The target is a monooxygenase from Planctomycetota, or possibly one domain of it. Its site spans a helical surface and a neighboring strand, and the binder is an 81-residue minibinder that faces it with a three-stranded sheet. All structures and binding outcomes here come from computation, and none has been measured.

Target sequence: MSTSPLTIIAKVIVKSESREELESELFALLEPSRKDPGCVLYDLHQSDEDPNLFLFYETWESKPLWEAHMETPHLKHWRAISEGKIADFELLQMTKK

Starting binder sequence: SEEEAEEELEKEAEAIAEALRELLKALGIKVKSIIPFPTPEDDGDKEVYVLWFLIVVRYDGETFIFWLDIIVDVEELLEEQ

In silico complex, binder last:
């Protein structure tokens, strides 16, 4: 069990018909998330091969701080507006070596 | 103590996640991930914790994502005897 820094990689594939809406909402997460306690890095990427594929690359001071981030109003907002509009999702919790 | 409660909450969350994996597997649903959020929330009562789980599954060739909240009795969790 470690309280060491945490790397998060979140892959989000949006449904094509929702991409324009969700892309702006994904972008809107950046500033509030970067201000969340414990956030070190919070970057959004879009695949060059699939415009519906987005990836968050995040680093956090600890896992509990990342867990608290997931319960913030901006994450709850994302959860609500994206319901039914996500084609695929994968989340990796990793330790930098 | 707060540390004891937090540790027990983490253990409970992991046990619930494992039970969910077993249930979904028994129903023929492939689990991609179940992520517990064991940080307790103050709902104003302080006699319960609310645990959240992010659940990602595949069924019939499609991916489904949902959130589950489970209420945990504080006294039962701590076993105050």
């Amino acid at each position: 069990m470690s309280t060491s820094p945490l790397t998060i990689i979140a892959k989000v594939i949006v449904k094509s018909e929702s991409r324009e809406e969700l892309e702006s909402e994904l972008f809107a997460l950046l500033e509030p998330s970067r201000k969340d306690p414990g956030c070190v890095l919070y970057d959004l990427h879009q695949s060059d091969e699939d415009p519906n594929l987005f990836l968050f690359y995040e680093t956090w001071e600890s896992k509990p701080l990342w867990e608290a981030h997931m319960e913030t109003p901006h994450l709850k907002h994302w959860r609500a507006i994206s319901e039914g509009k996500i084609a695929d999702f994968e989340l990796l919790q990793m330790t930098k070596k | 103590s707060e540390e004891e409660a937090e540790e027990e909450l983490e253990k409970e969350a992991e046990a619930i996640a494992e039970a969910l994996r077993e249930l979904l597997k028994a129903l023929g649903i492939k689990v991609k991930s179940i992520i517990p959020f064991p940080t307790p929330e103050d709902d104003g009562d302080k006699e319960v914790y609310v645990l959240w789980f992010l659940i990602v599954v595949r069924y019939d060739g499609e991916t489904f994502i949902f959130w589950l909240d489970i209420i945990v009795d504080v006294e039962e969790l701590l076993e105050e005897q």

On the target, the helical side includes W66, E67, A68, M70, E71 and R79, while the strand side runs from I86 to Q93. Mutations always refer to the binder. Each design is compared with the parent sequence, meaning the best one so far.

The first design, K32E with I65L, is a much poorer predicted binder. In the parent, K32 on strand 1 forms a salt bridge with target D88 and a hydrogen bond to the backbone of target F89, while I65 on strand 3 rests against target I86 and F89. The mutant cannot be placed reliably. Putting an acid opposite D88 is a plausible cause, though the two mutations are not separated.

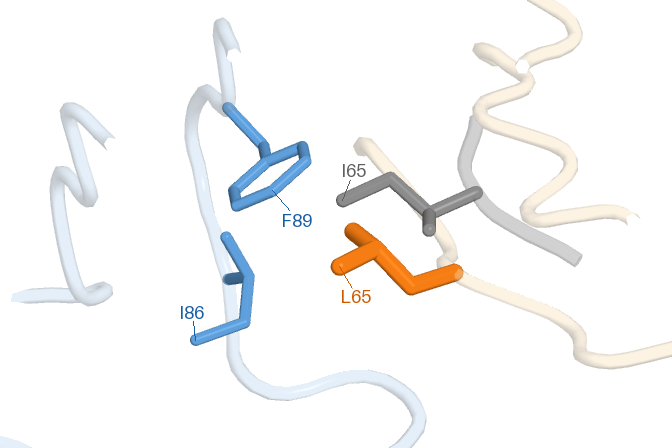
I65L near target I86 and F89, with the old side chain gray, the new one orange and target residues blue. Only one of the repeated predictions is pictured each time, with dashes for its possible hydrogen bonds; a bond that most other predictions lack is treated as absent in the text.

Combining E10S, P38R and L54A gives far weaker predicted binding, with no dependable binding mode. Binder E10 and P38 only graze target M1 and E67, respectively, but L54 on strand 2 lies against target F89. Alanine there could leave the aromatic ring poorly covered.

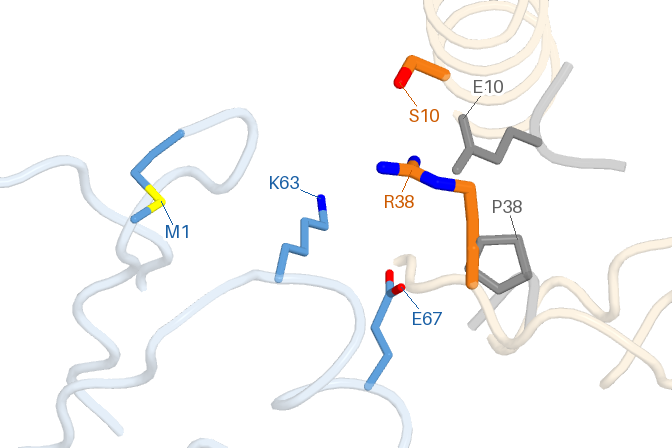
P38R and E10S with target M1, K63 and E67.

With E10D, I35P and P36N, the design is predicted to bind much more weakly. Binder I35 normally touches target L91, whereas E10 and P36 are peripheral. The new complex is too uncertain to read, but proline lacks a backbone NH and may distort strand 1.

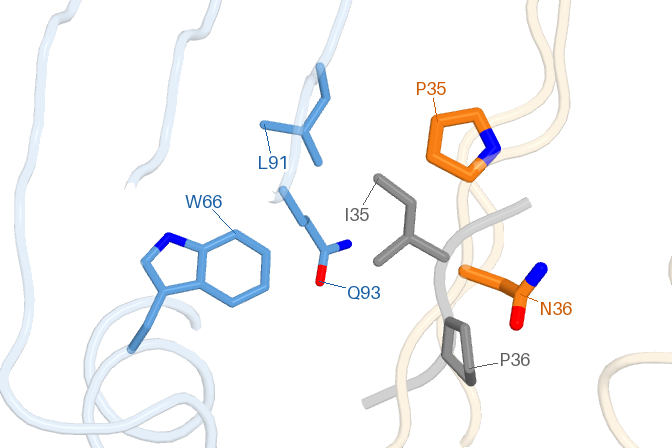
I35P and P36N with target W66, L91 and Q93.

P38R paired with I65V makes a poorer predicted binder, with no trustworthy placement. Valine offers target I86 and F89 one less carbon, and arginine replaces a rigid proline near target E67. Either could be responsible.

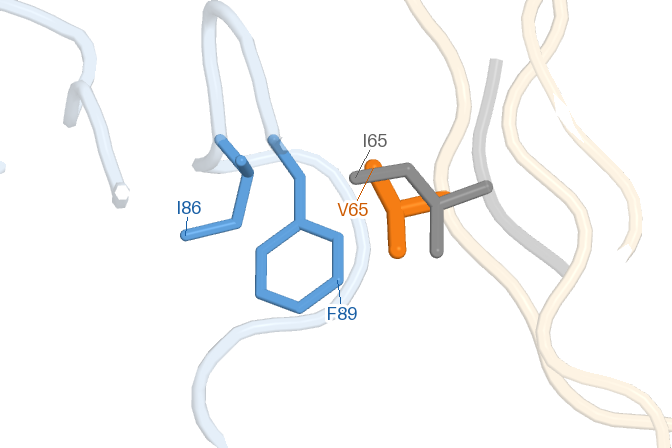
I65V with target I86 and F89.

I35T alone weakens predicted binding and leaves the docking uncertain. Threonine keeps isoleucine's branching but is smaller and polar, which suggests that target L91 favors a hydrophobic partner here.

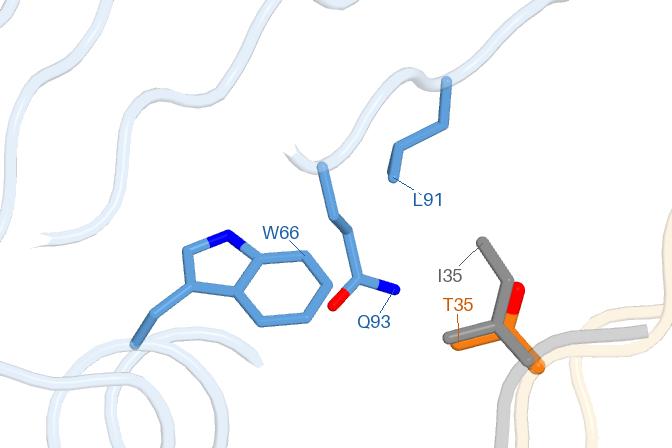
I35T with target W66, L91 and Q93.

V50T leaves predicted binding essentially unchanged. Neither residue at this strand 2 position makes a consistent contact with the target. The parent stays.

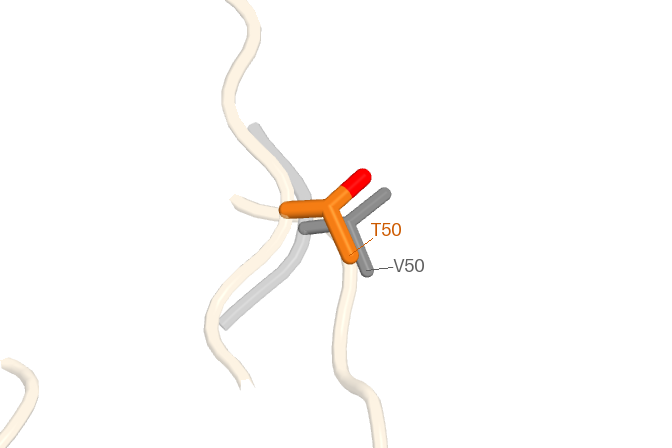
V50T, with no target residue near enough to draw.

The E41I and L54Y design is a far poorer predicted binder and finds no convincing fit. Removing binder E41 ought to ease repulsion from target E71, so suspicion falls on the tyrosine, which may be too bulky for leucine's place beside target F89.

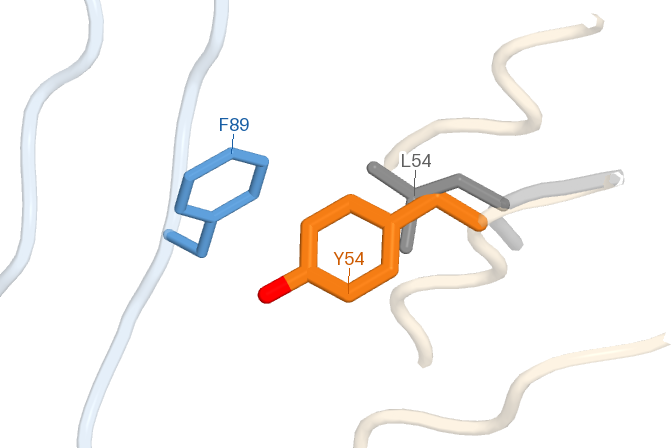
L54Y with target F89.

E10D together with F37I is predicted to bind more weakly. In the parent, F37 on strand 1 lies across target W66, E67 and M70, and E10 hardly reaches the target. Isoleucine may fit that helical surface badly, but there is no reliable complex to check.

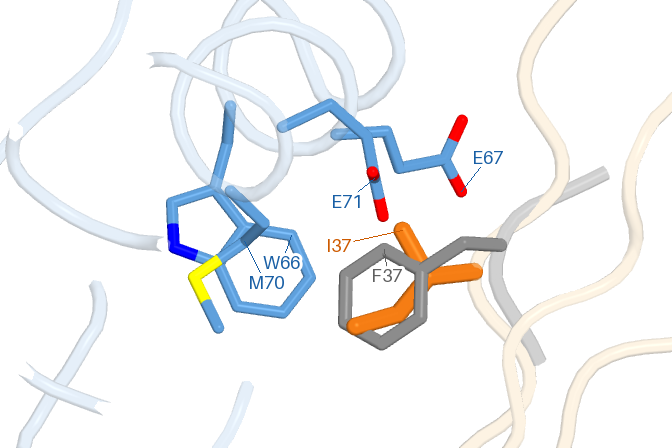
F37I with target W66, E67, M70 and E71.

Predicted binding drops with P36N and W52N, and the binder's position becomes unclear. Its P36 only brushes target E67, while W52 on strand 2 leans on target E71. A small polar amide probably cannot replace the broad surface of tryptophan.

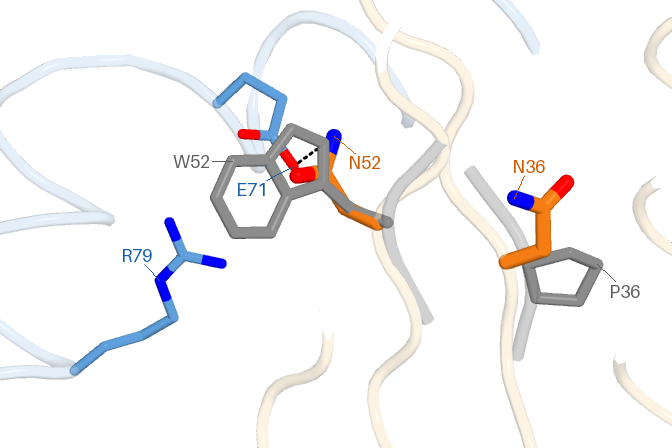
W52N and P36N with target E71 and R79.

F37G, W67F and E79A together give a better predicted binder. Glycine gives up the contacts of binder F37, keeping just a light touch on target E67. On strand 3, binder W67 met target M70 and R79, and F67 now meets E71 and R79. Binder position 79, in helix 2, has no lasting contact either way.

Elsewhere, binder W52 reaches target W66, V50 reaches E71, and T39 hydrogen-bonds to the E67 backbone. Trimming two large side chains may let the sheet settle differently against the helix, though no single mutation can be credited. This becomes the parent sequence.

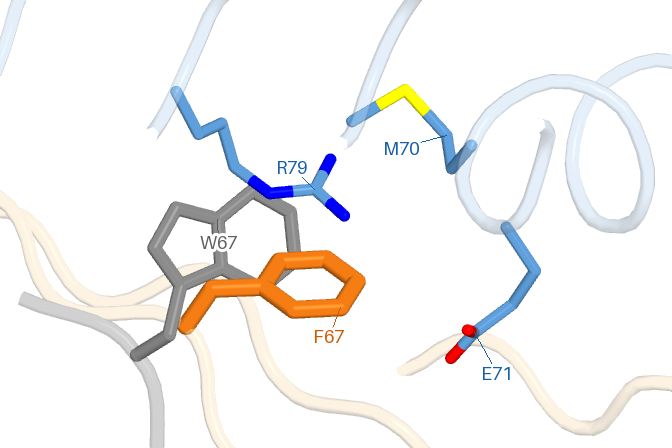
W67F with target M70, E71 and R79.

Adding K32M, I65R and F67L makes predicted binding much weaker, with no credible docking. Methionine cannot form the salt bridge to target D88, arginine brings charge to hydrophobic target I86 and F89, and leucine removes the ring beside target E71 and R79. Any of these could hurt.

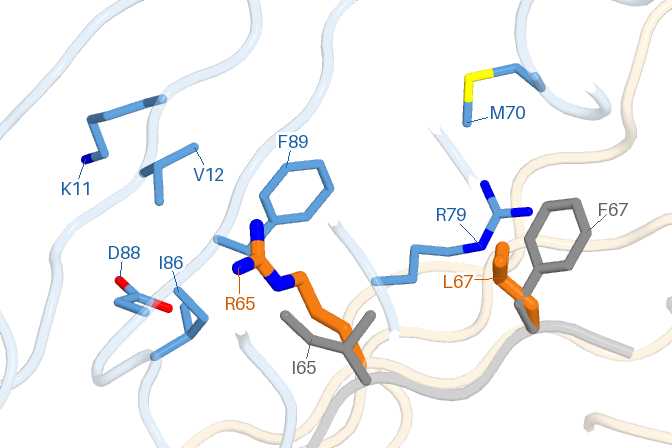
F67L and I65R laid onto the parent's pose, with target residues including M70, R79, I86 and F89.

P38M by itself is predicted to bind much more tightly. The contacts do not explain it: methionine, like proline, only skims target E67, and binder T39 loses its hydrogen bond to that residue's backbone. Perhaps strand 1 benefits from shedding proline's backbone constraint. The mutation is carried forward.

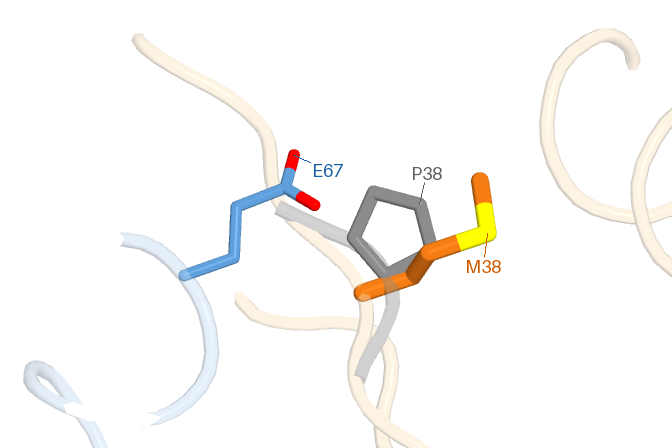
P38M with target E67.

The design carrying K32D and T63Y is a much poorer predicted binder. Aspartate loses both the salt bridge to target D88 and the hydrogen bond to the F89 backbone. On strand 3, where binder T63 touched target D88, tyrosine contacts A87 and D88 and hydrogen-bonds to the latter. Binder E62 also gains a salt bridge with target K15. These gains apparently cannot make up for losing the lysine, although the tyrosine may have its own cost.

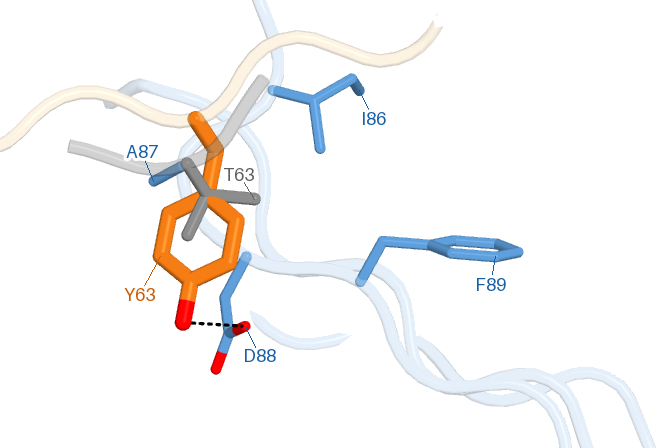
T63Y with target I86, A87, D88 and F89.

With K25E and T39V, predicted binding tightens. Binder position 25, in helix 1, stays clear of the target. Binder T39 touched target A68 and E71, whereas valine touches only A68. A nonpolar side chain may suit that alanine better, but the charge reversal could also contribute. Both join the parent sequence.

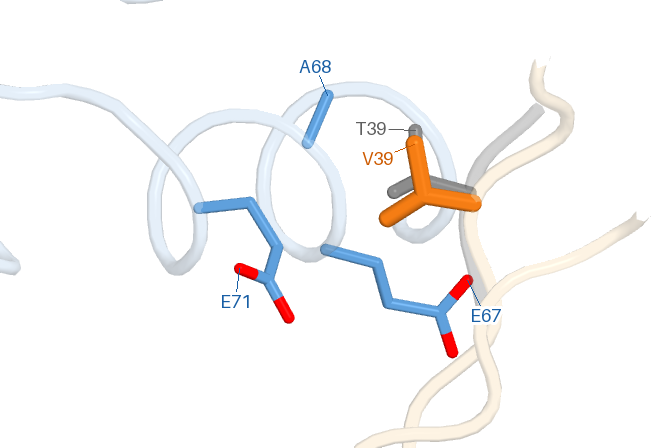
T39V with target E67, A68 and E71.

E7R, E22K and F66P yield a predicted binder about as good as the parent. None of these positions, two in helix 1 and one in strand 3, engages the target consistently before or after, though binder T63 stops resting on target D88. They are not kept.

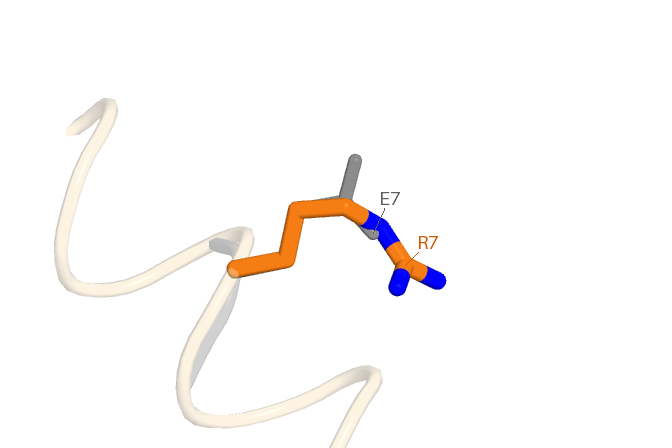
E7R, with no target residue close enough to show.

I35R with F67V is predicted to bind more weakly. Arginine keeps isoleucine's contact with target L91, adds W66, and hydrogen-bonds to Q93 and the L91 backbone. Valine, however, retains only target R79, where the parent's F67 also covers M70 and E71, and binder T63 slips off target D88. The lost aromatic surface may outweigh the new hydrogen bonds.

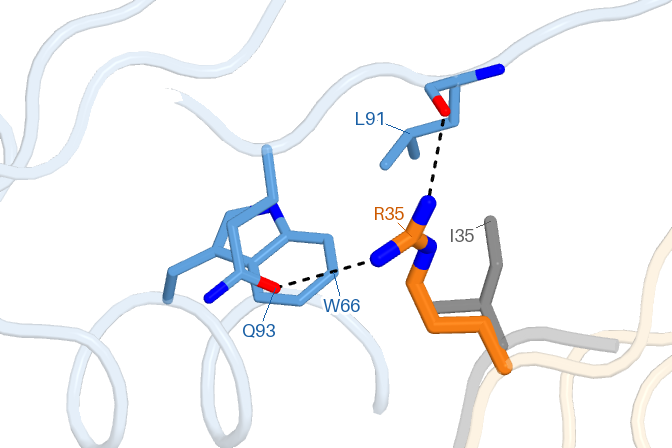
I35R with target W66, L91 and Q93.

Together, V39Y, V50N and T63N make a poorer predicted binder. Tyrosine adds target E71 to valine's contact with A68, and binder position 50 stays at the fringe of E71. N63 keeps threonine's hydrogen bond to the target A87 backbone and trades packing against D88 for a hydrogen bond. Meanwhile, binder K32 loses its bond to the target F89 backbone, so the pairing of the strands may have loosened.

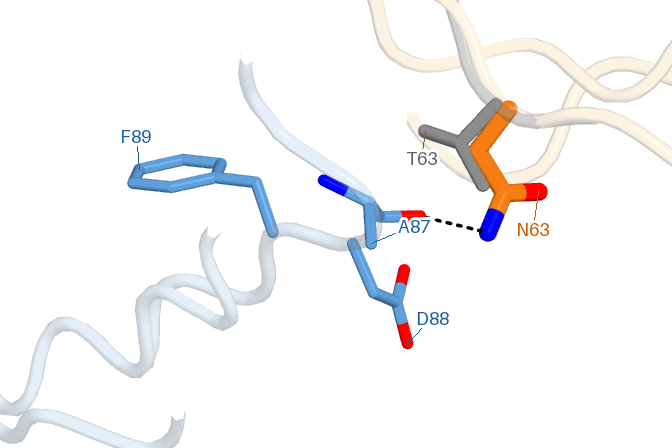
T63N with target A87, D88 and F89.

On its own, I65V makes little difference to predicted binding and is not kept. Valine reaches target I86 and F89 only lightly, yet that seems sufficient. This points to P38R in the earlier pairing, although the parent was different then.

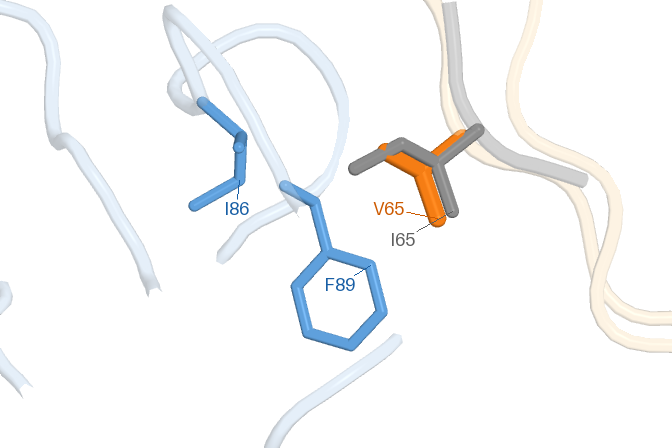
I65V beside target I86 and F89.

G37A plus L54I is predicted to bind far more weakly. Alanine presses on target E67, which glycine only grazed, and isoleucine still meets target F89. Binder V39 gains target E71, but V56 loses F89, and F67 loses M70 and E71. The extra methyl or the shifted branch may push the sheet out of its close fit.

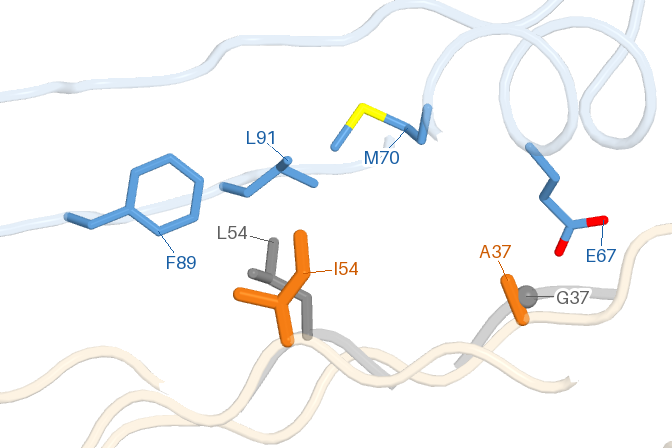
L54I and G37A with target E67, M70, F89 and L91.

The best design overall carries K25E, F37G, P38M, T39V, W67F and E79A. It is a far better predicted binder than the start, with a confidently modelled interface.

Final binder sequence: SEEEAEEELEKEAEAIAEALRELLEALGIKVKSIIPGMVPEDDGDKEVYVLWFLIVVRYDGETFIFFLDIIVDVEELLAEQ

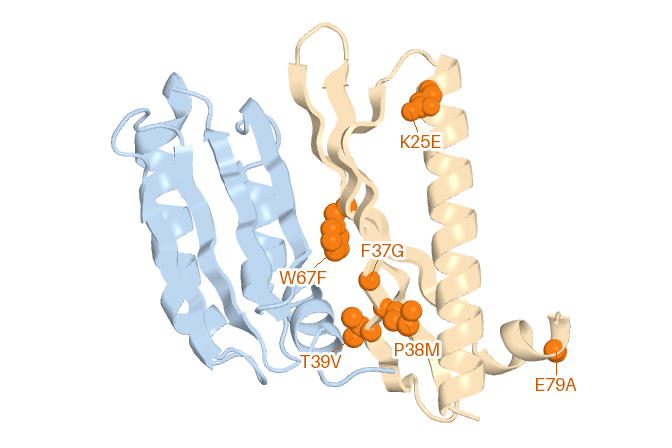
The final complex, with the target pale blue, the binder pale orange and the changed side chains as orange spheres.

Along the target's strand, the predictions favor lysine at binder position 32, paired with D88 and the F89 backbone, and threonine at 63 beside A87 and D88. They favor aliphatic cover as well: binder I35 against target L91, L54 and V56 against F89, and isoleucine or valine at 65 against I86 and F89.

On the helical side, they favor aromatics at binder positions 52 and 67. Tryptophan at 52 spans target W66, E67, M70 and E71 and hydrogen-bonds to the E67 backbone, while phenylalanine at 67 covers M70, E71 and R79. Nearby, the preferred binder combination is G37, M38 and V39, with methionine the clearest single gain. Binder D69 remains close to target E71, an untested like-charge pairing.

The predictions argue against threonine at binder position 35 and, less directly because other mutations came along, against acids at 32, proline at 35, replacing L54, and aliphatic residues at 67. Extra hydrogen bonds are not enough in these models when existing contacts give way.